# An antibody Fv against a DNA-binding protein

The target is a DNA-binding protein, or possibly one domain of it: MKHDNDNGPRLLGRREAAAYCGIAESTFSMWVATMKMPRPIAGTRKWDKRAIDSRLDELSGLGTNDNEDPYEKWMRENAGSA

The starting Fv, numbered sequentially along each chain: VH: EVQLVQSGAEVKKPGESLKISCKGSGYTFTDDDIGWVRQMPGKGLEWMGIIDPEDSSARYSPSFQGQVTISADKSITTAYLQWSSLKASDTAMYYCARFAYEKLTLTIYWGQGTLVTVSS VL: DIVMTQTPLSSPVTLGQPASISCRSSQSLLFLRRFNDLSWLQQRPGQPPRLLIYKAFVRASGVPDRFSGSGAGTDFTLKISRVEAEDVGVYYCMQTYQLPFTFGGGTKVEIK

Backbone model:
């Protein structure tokens, strides 16, 4: 997995995780609560930076899988038929 | 197999307390949120709230804030919906639901429902 | 809260004919210019709800292709191309863009 910045801690508190994403804490919390961001690591109230990156890659369509994502496949096959 | 099994139907009087349950099986219970949905007789669906079973943090729809308590016991993979003092207007079907979200794919697993009847 | 408004309230349909259900949200459901957090649920008589469509137009697993979703932003449509007897029930739109999640008022589909 590719990372843009390796200098910070891997485990981030909520404020740090939101700052890492470039969004307000309230926005980050809403994204977690609406399943758009990963949950914190059980028992820690900390987010794994790699988990955040992996979720952002999914949201951006930047996965390393050579097989087409089922959602993207559906989008391609059905985008014009709305 | 993923299953959400709810406690049985309840017949209560106004002012009584009640706690109904939703037991999850066939998955890691703390991986996904559990939501509660009310359906009054002959009416539509109403979102009540959602709980993260890992830390028991709950968030409520404003209409239900302070009216019910949502809780979970992860050691027995069970979520709860609780009233301290029932009203006749609490008569409804109550569903629990597991919201599973992976690779931008949504799957919702529903309990069978618990009918609560509150009458004087 | 995001208000979800559904029309019609009732849709009696001749068997084999199409049905169309409209849902309007009080604000845009488009997340990050990527997808709309709008789902469609089916509730058959006496049963719990069932997810039909998510992200406005993606069919959930096991949902027949006669069900299709369309729309974006604030206006969404569920279509059933040929209504079958098993399609009788109440259909709800639901937004998962923000908490609290909210539902439309429901549309009853029945065979006339």
């Amino acid at each position: 997995m590719k990372h843009d910045n390796d200098n910070g801690p891997r485990l981030l508190g909520r404020r740090e995780a939101a700052a890492y994403c470039g969004i307000a804490e309230s926005t980050f919390s809403m994204w977690v609560a609406t399943m758009k961001m990963p949950r914190p690591i059980a028992g820690t109230r900390k987010w794994d930076k790699r988990a955040i990156d992996s979720r952002l890659d999914e949201l951006s369509g930047l996965g390393t899988n050579d097989n087409e994502d089922p959602y993207e496949k559906w989008m391609r096959e059905n985008a014009g038929s709305a | 197999e993923v299953q959400l099994v709810q406690s049985g139907a309840e017949v209560k009087k106004p002012g009584e307390s009640l706690k109904i349950s939703c037991k999850g099986s066939g998955y890691t219970f703390t991986d996904d949120d559990i939501g509660w949905v009310r359906q009054m007789p002959g009416k539509g669906l109403e979102w009540m709230g959602i709980i993260d079973p890992e830390d028991s943090s709950a968030r409520y729809s404003p209409s239900f804030q302070g009216q019910v308590t949502i809780s979970a016991d992860k050691s027995i993979t069970t979520a709860y919906l609780q009233w301290s003092s029932l009203k006749a207007s609490d008569t409804a079907m109550y569903y629990c639901a597991r919201f599973a979200y992976e690779k931008l794919t949504l799957t919702i697993y529903w309990g069978q429902g618990t009918l609560v009847t509150v009458s004087s | 809260d995001i208000v979800m408004t559904q029309t019609p309230l009732s849709s009696p349909v001749t068997l084999g004919q199409p049905a169309s259900i409209s849902c309007r949200s009080s604000q845009s459901l488009l997340f990050l210019r990527r997808f709309n957090d709008l789902s469609w649920l089916q509730q058959r008589p006496g049963q719990p709800p069932r997810l039909l469509i998510y992200k406005a137009f993606v069919r959930a697993s096991g949902v027949p292709d006669r069900f299709s979703g369309s729309g974006a932003g604030t206006d969404f449509t569920l279509k059933i191309s040929r209504v079958e007897a098993e399609d009788v029930g109440v259909y709800y739109c639901m937004q998962t863009y923000q908490l609290p999640f909210t539902f439309g008022g429901g549309t009853k589909v029945e065979i006339k």

All structures and binding effects described here are predicted by computation, and none has been measured.

## The light-chain aromatics

The first variant, light p.Phe31Ile in CDR-L1, ranks level with the start, which remains the working design. The phenyl ring lies against target Trp31, Lys36 and Leu59, whereas isoleucine retains only Lys36. Light Lys55 also leaves target Tyr71, but light Arg34 reaches target Ser60, which may compensate.

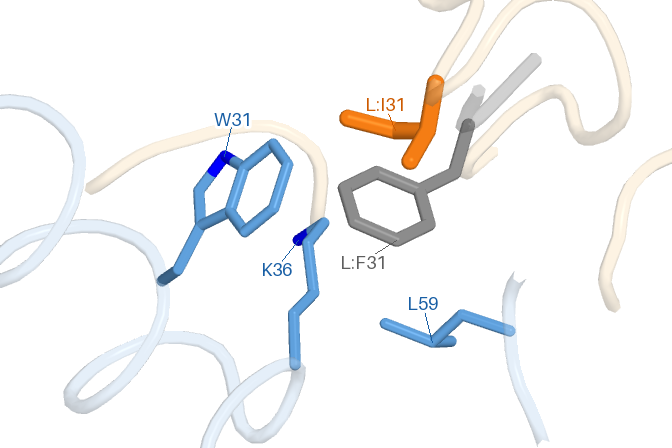
Light p.Phe31Ile, with the old side chain in gray, the new one in orange, and target Trp31, Lys36 and Leu59 in blue. These views use one predicted model apiece and draw its polar contacts as dashes; a bond that most other predictions lack is treated as absent in the text.

In CDR-L3, light p.Phe101Trp makes no appreciable predicted difference and is not kept. The larger ring rests on target Met35 instead of Thr34, apparently an even exchange.

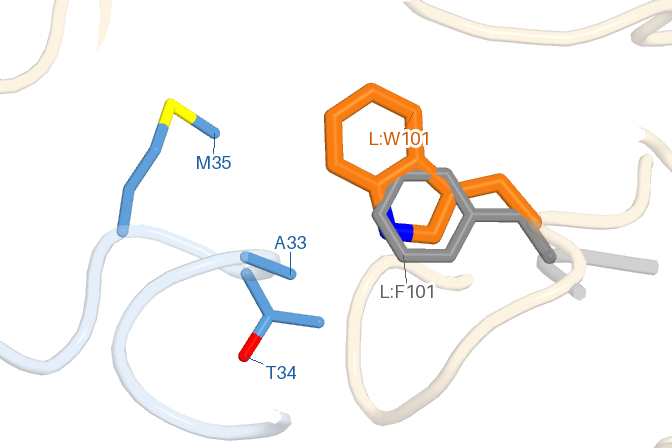
Light p.Phe101Trp beside target Ala33, Thr34 and Met35.

Light p.Phe31Val is neutral in silico, so phenylalanine stays. Like isoleucine, valine holds only target Lys36, and light Lys55 loses target Tyr71. Light Arg34 meets target Ser60 and hydrogen-bonds to its backbone. A smaller hydrophobic residue seems adequate here.

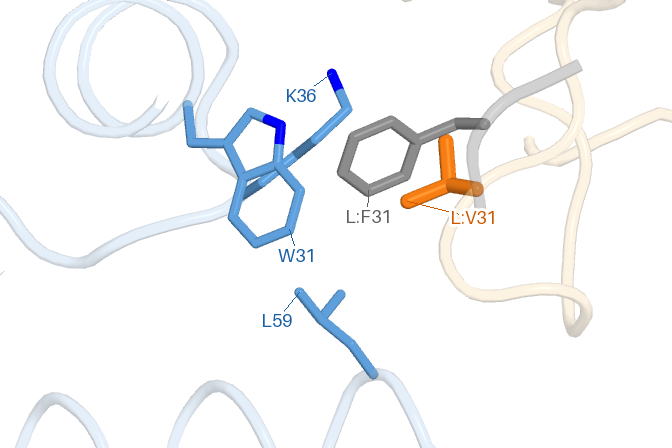
Light p.Phe31Val with target Trp31, Lys36 and Leu59.

## The Arg39 site and the light-chain rim

Heavy p.Asp33Asn, in CDR-H1, gives a predicted gain and becomes the working design. The salt bridge to target Arg39 turns into a hydrogen bond and the Fv repositions, bringing heavy Tyr101 onto target Arg55 and taking light Lys55 off target Tyr71. Heavy Asp52 already offers Arg39 a countercharge, so a neutral amide may suit this acidic neighborhood, though the repositioning could matter as much.

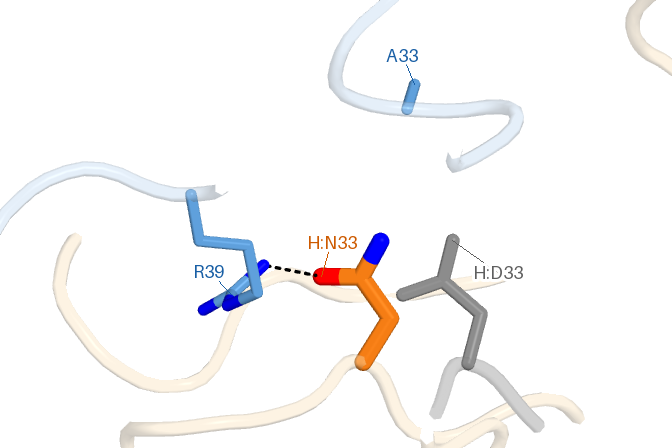
Heavy p.Asp33Asn near target Ala33 and Arg39.

Light p.Lys55Leu, in CDR-L2, ranks worse and is dropped. Lysine only grazes target Pro70, while leucine settles against target Trp74 in an altered binding orientation. The new hydrophobic contact does not explain the loss; the movement or the missing charge might.

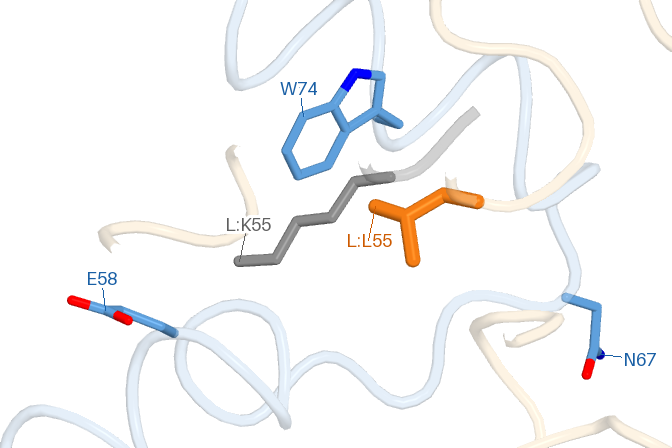
Light p.Lys55Leu with target Glu58, Asn67 and Trp74.

With light p.Gln98Asp in CDR-L3, the ranking hardly moves, and glutamine is retained. Both side chains are peripheral, glutamine brushing target Thr34 and aspartate brushing Met30 as well. Elsewhere, light Phe101 gains target Met35, while heavy Asp55 loses a salt bridge to target Arg45.

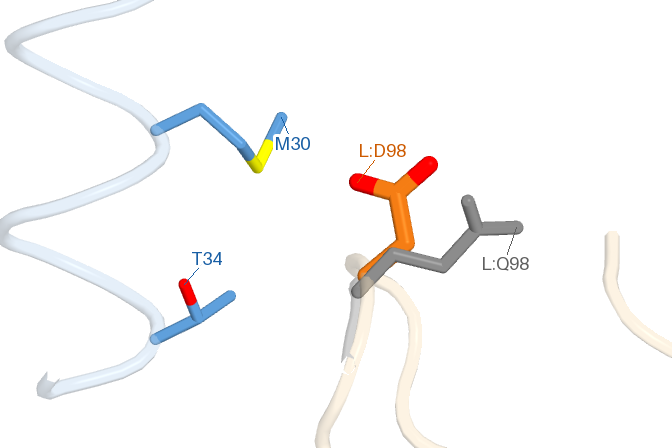
Light p.Gln98Asp beside target Met30 and Thr34.

Combining heavy p.Asp52Tyr in CDR-H2 with light p.Arg33Tyr in CDR-L1 has a neutral predicted effect, and neither is adopted. Heavy Tyr52 lies against target Arg39 in place of the salt bridge, while light position 33 makes no lasting contact either way.

As the Fv resettles, heavy Glu54, heavy Leu104 and light Leu99 pick up target Ala42, Leu59 and Ala33, respectively. Heavy Thr30, Tyr101 and Leu106 release target Arg39, Arg55 and Met35, so the changes may cancel.

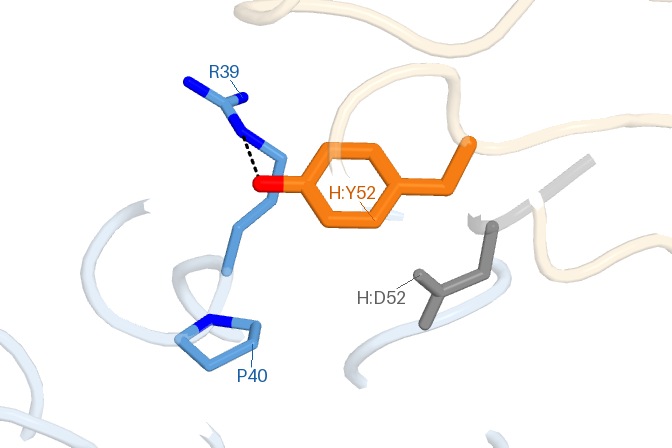
Heavy p.Asp52Tyr with target Arg39 and Pro40.

Heavy p.Asp32Tyr, in CDR-H1, ranks alongside the working design and is set aside. Either residue merely skims target Arg39, suggesting that this charge matters little. A new contact between light Phe35 and target Tyr71 brings no evident benefit.

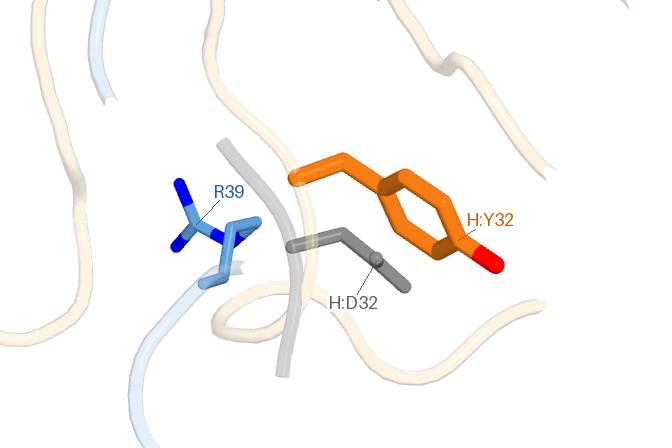
Heavy p.Asp32Tyr next to target Arg39.

## Around the target's Met30 and Trp31

The variant carrying light p.Phe31Asp and light p.Gln98Ser shows a large predicted loss and is discarded. It cannot be placed reliably on the target, so its contacts are unknown. Light Phe31 had been lying against target Trp31, Lys36 and Leu59, and burying a carboxylate on that largely nonpolar surface should be costly. Since light position 31 accepts smaller hydrophobic residues and light Gln98 only brushes target Thr34, the aspartate is the likelier cause, although neither substitution is tested alone.

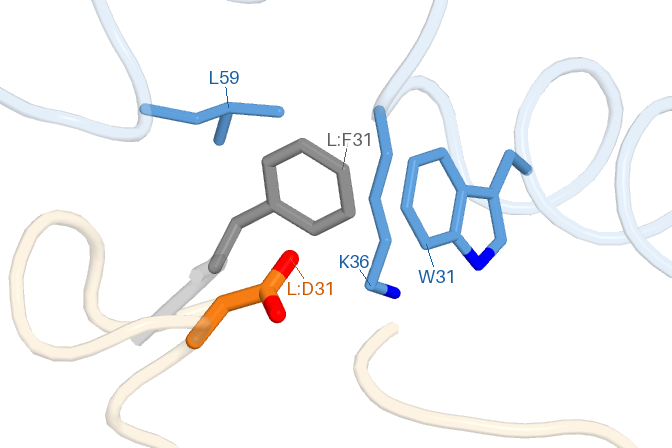
Light p.Phe31Asp with target Trp31, Lys36 and Leu59.

Heavy p.Arg59Tyr in CDR-H2, together with light p.Leu99Lys in CDR-L3, ranks far worse, and both are rejected. In the working design, heavy Arg59 sits at the edge of target Ser29, Met30 and Ala33, and light Leu99 leans on Met30. The variant has no trustworthy binding geometry. Putting a charge against methionine is a plausible cause, but the tyrosine may contribute too.

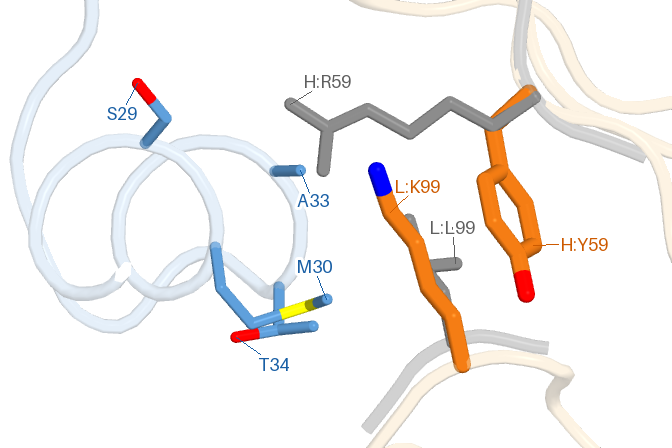
Light p.Leu99Lys and heavy p.Arg59Tyr, superimposed on the earlier design's pose, with target Ser29, Met30, Ala33 and Thr34.

## CDR-L1 and CDR-H2

Light p.Asn36Phe, in CDR-L1, leaves the prediction essentially unchanged and is not carried forward. Asparagine has no consistent partner, whereas phenylalanine reaches target Met75. Heavy Glu54 also gains target Ala42, and light Phe57 gains target Tyr71, so extra contact alone does not ensure a better rank.

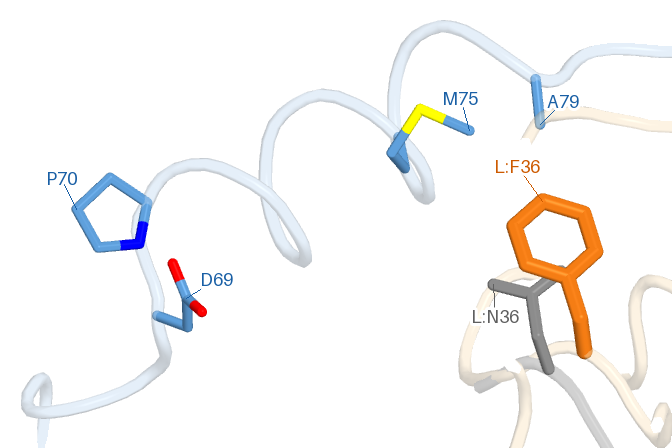
Light p.Asn36Phe near target Asp69, Pro70, Met75 and Ala79.

Heavy p.Glu54Asp, in CDR-H2, outperforms the working design in silico and replaces it. Aspartate preserves the hydrogen bond to the backbone of target Gly43 and also fits against Ala42. The Fv adjusts, and heavy Tyr101 leaves target Arg55. With the same charge and one methylene fewer, the side chain may let the two loops sit together more snugly.

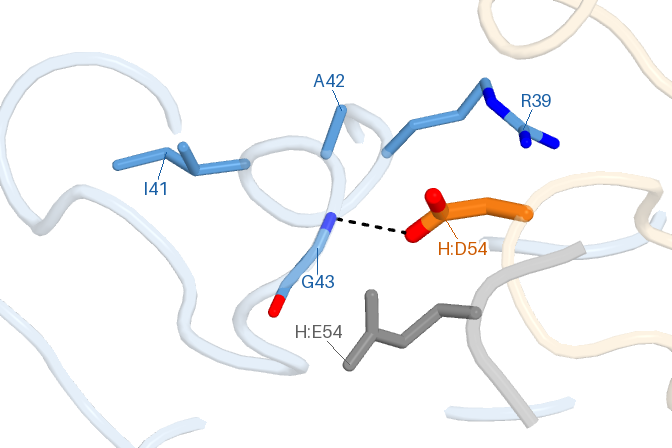
Heavy p.Glu54Asp with target Arg39, Ile41, Ala42 and Gly43.

The predicted effect of light p.Phe35Tyr, in CDR-L1, is negligible, so phenylalanine remains. Either ring covers target Leu59, and the added hydroxyl finds no evident partner.

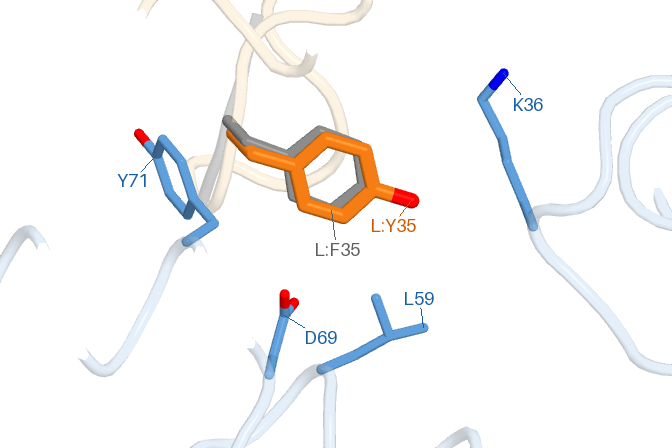
Light p.Phe35Tyr among target Lys36, Leu59, Asp69 and Tyr71.

Heavy p.Asp52Tyr, now on its own, has a negative predicted effect and is not kept. At this stage the aspartate forms salt bridges with target Arg39 and Arg45. Tyrosine instead rests against target Ala33 and Arg39 and hydrogen-bonds to the Ala33 backbone. The Fv moves, heavy Asn33 loses its bond to Arg39, and heavy Asp54 loses target Ala42 and Gly43.

The earlier variant containing this substitution is neutral, but it has heavy Glu54 and light Tyr33. The cost therefore seems to depend on context, perhaps because the network around heavy Asp54 relies more on Asp52.

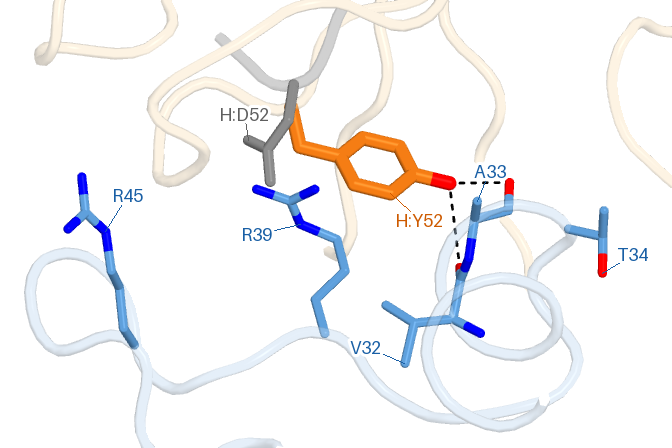
Heavy p.Asp52Tyr with target Val32, Ala33, Thr34, Arg39 and Arg45.

## CDR-H3 and its neighbors

In CDR-H3, heavy p.Leu104Trp yields neither a predicted gain nor a loss, and leucine stays. The indole exchanges leucine's contact with target Asp69 for Glu58, Asn67 and Pro70. This mostly polar surface probably offers little reward for more hydrophobic bulk.

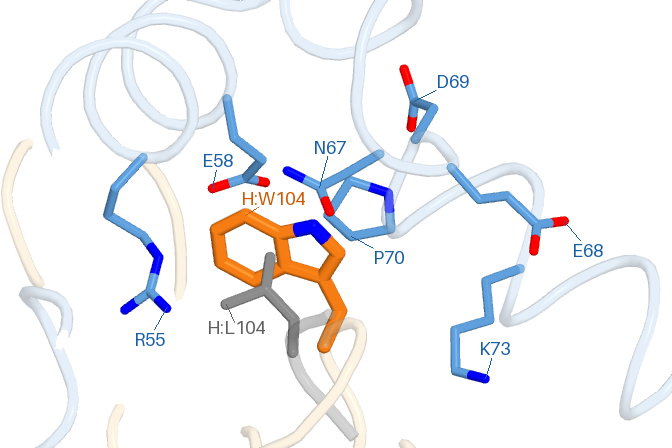
Heavy p.Leu104Trp with target Arg55, Glu58, Asn67, Glu68, Asp69, Pro70 and Lys73.

The framework substitution light p.Tyr54Phe ranks about level and is left behind. Neither ring engages the target consistently. Light Arg34 loses a hydrogen bond to the backbone of target Glu58, at no apparent cost.

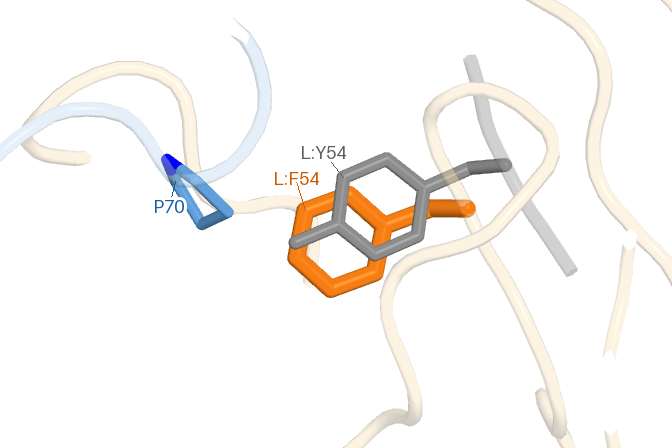
Light p.Tyr54Phe and target Pro70.

Heavy p.Tyr101Met and heavy p.Thr105Lys, both in CDR-H3, together rank better and enter the working design. Methionine takes over the ring's contact with target Met35, while heavy position 105 has no persistent partner before or after. Heavy Lys103 and Leu104 gain target Glu58 and Leu59, respectively, and light Arg34 loses its bond to the Glu58 backbone.

A flexible methionine may help the loop settle, and lysine may complement the target's nearby acidic residues. The gain cannot be assigned to either alone.

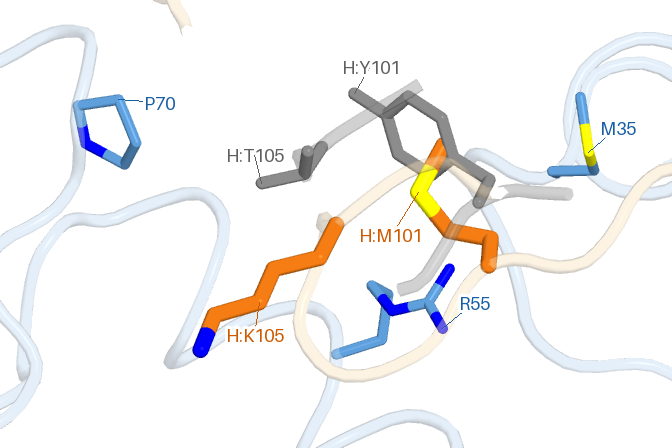
Heavy p.Tyr101Met and p.Thr105Lys with target Met35, Arg55 and Pro70.

On this background, heavy p.Asp32Tyr is neutral in silico and is not adopted. Both residues again make only glancing contact with target Arg39. Heavy Met101 gains a backbone hydrogen bond to target Arg55 and light Leu99 reaches target Ala33, while heavy Lys103 leaves target Glu58.

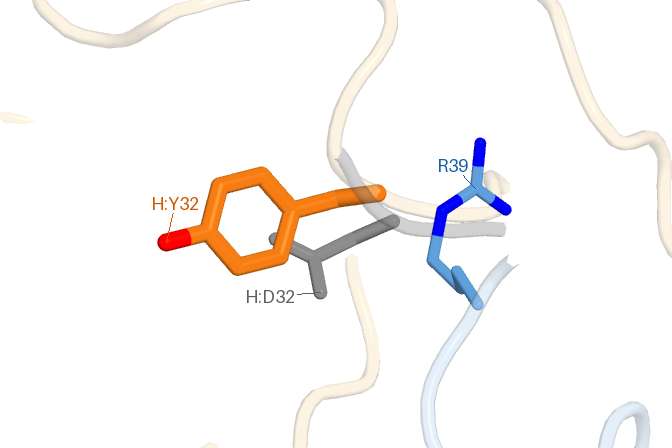
Heavy p.Asp32Tyr beside target Arg39.

## The whole interface

The best design overall carries heavy p.Asp33Asn, p.Glu54Asp, p.Tyr101Met and p.Thr105Lys, with the light chain unchanged. It ranks far better than the start, although its interface is predicted with only moderate confidence.

Its sequence is: VH: EVQLVQSGAEVKKPGESLKISCKGSGYTFTDDNIGWVRQMPGKGLEWMGIIDPDDSSARYSPSFQGQVTISADKSITTAYLQWSSLKASDTAMYYCARFAMEKLKLTIYWGQGTLVTVSS VL: DIVMTQTPLSSPVTLGQPASISCRSSQSLLFLRRFNDLSWLQQRPGQPPRLLIYKAFVRASGVPDRFSGSGAGTDFTLKISRVEAEDVGVYYCMQTYQLPFTFGGGTKVEIK

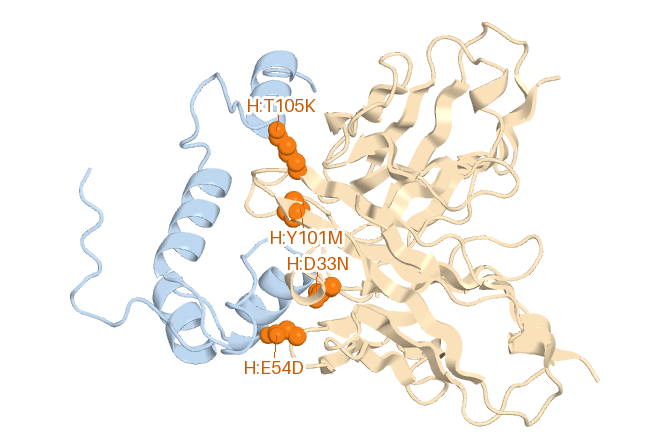
The final complex, with the target in pale blue, the Fv in pale orange and the side chains that differ from the start as orange spheres.

The predictions favor a compact polar network around target Arg39: an acid at heavy 52, a neutral amide at heavy 33, and backbone hydrogen bonds from heavy Thr30 and Asp31. Beside it, a short acid at heavy 54 fits target Ala42 and Gly43. Target Met35 takes hydrophobic side chains at heavy 99, 101 and 106, with Met101 favored in combination with heavy Lys105. Heavy Lys103 and Leu104 extend the interface to the target helix bearing Glu58 and Leu59.

On the light chain, the models favor keeping position 31 hydrophobic against target Trp31, Lys36 and Leu59, and probably position 99 against target Met30. Light aromatics at 35, 57 and 101 cover target Leu59, Tyr71, Trp74 and Thr34. Light Asp37 and the backbones of light Thr96 and Tyr97 hold target Lys36, while light Arg34 pairs with target Asp69 and Glu72, though no substitution tests these polar anchors.

The predictions argue against leucine at light 55, against tyrosine at heavy 52 once heavy Asp54 is present, and against the paired substitutions that put charge at light 31 or 99. Larger aromatics at the rim can add contacts, but they bring no predicted gain.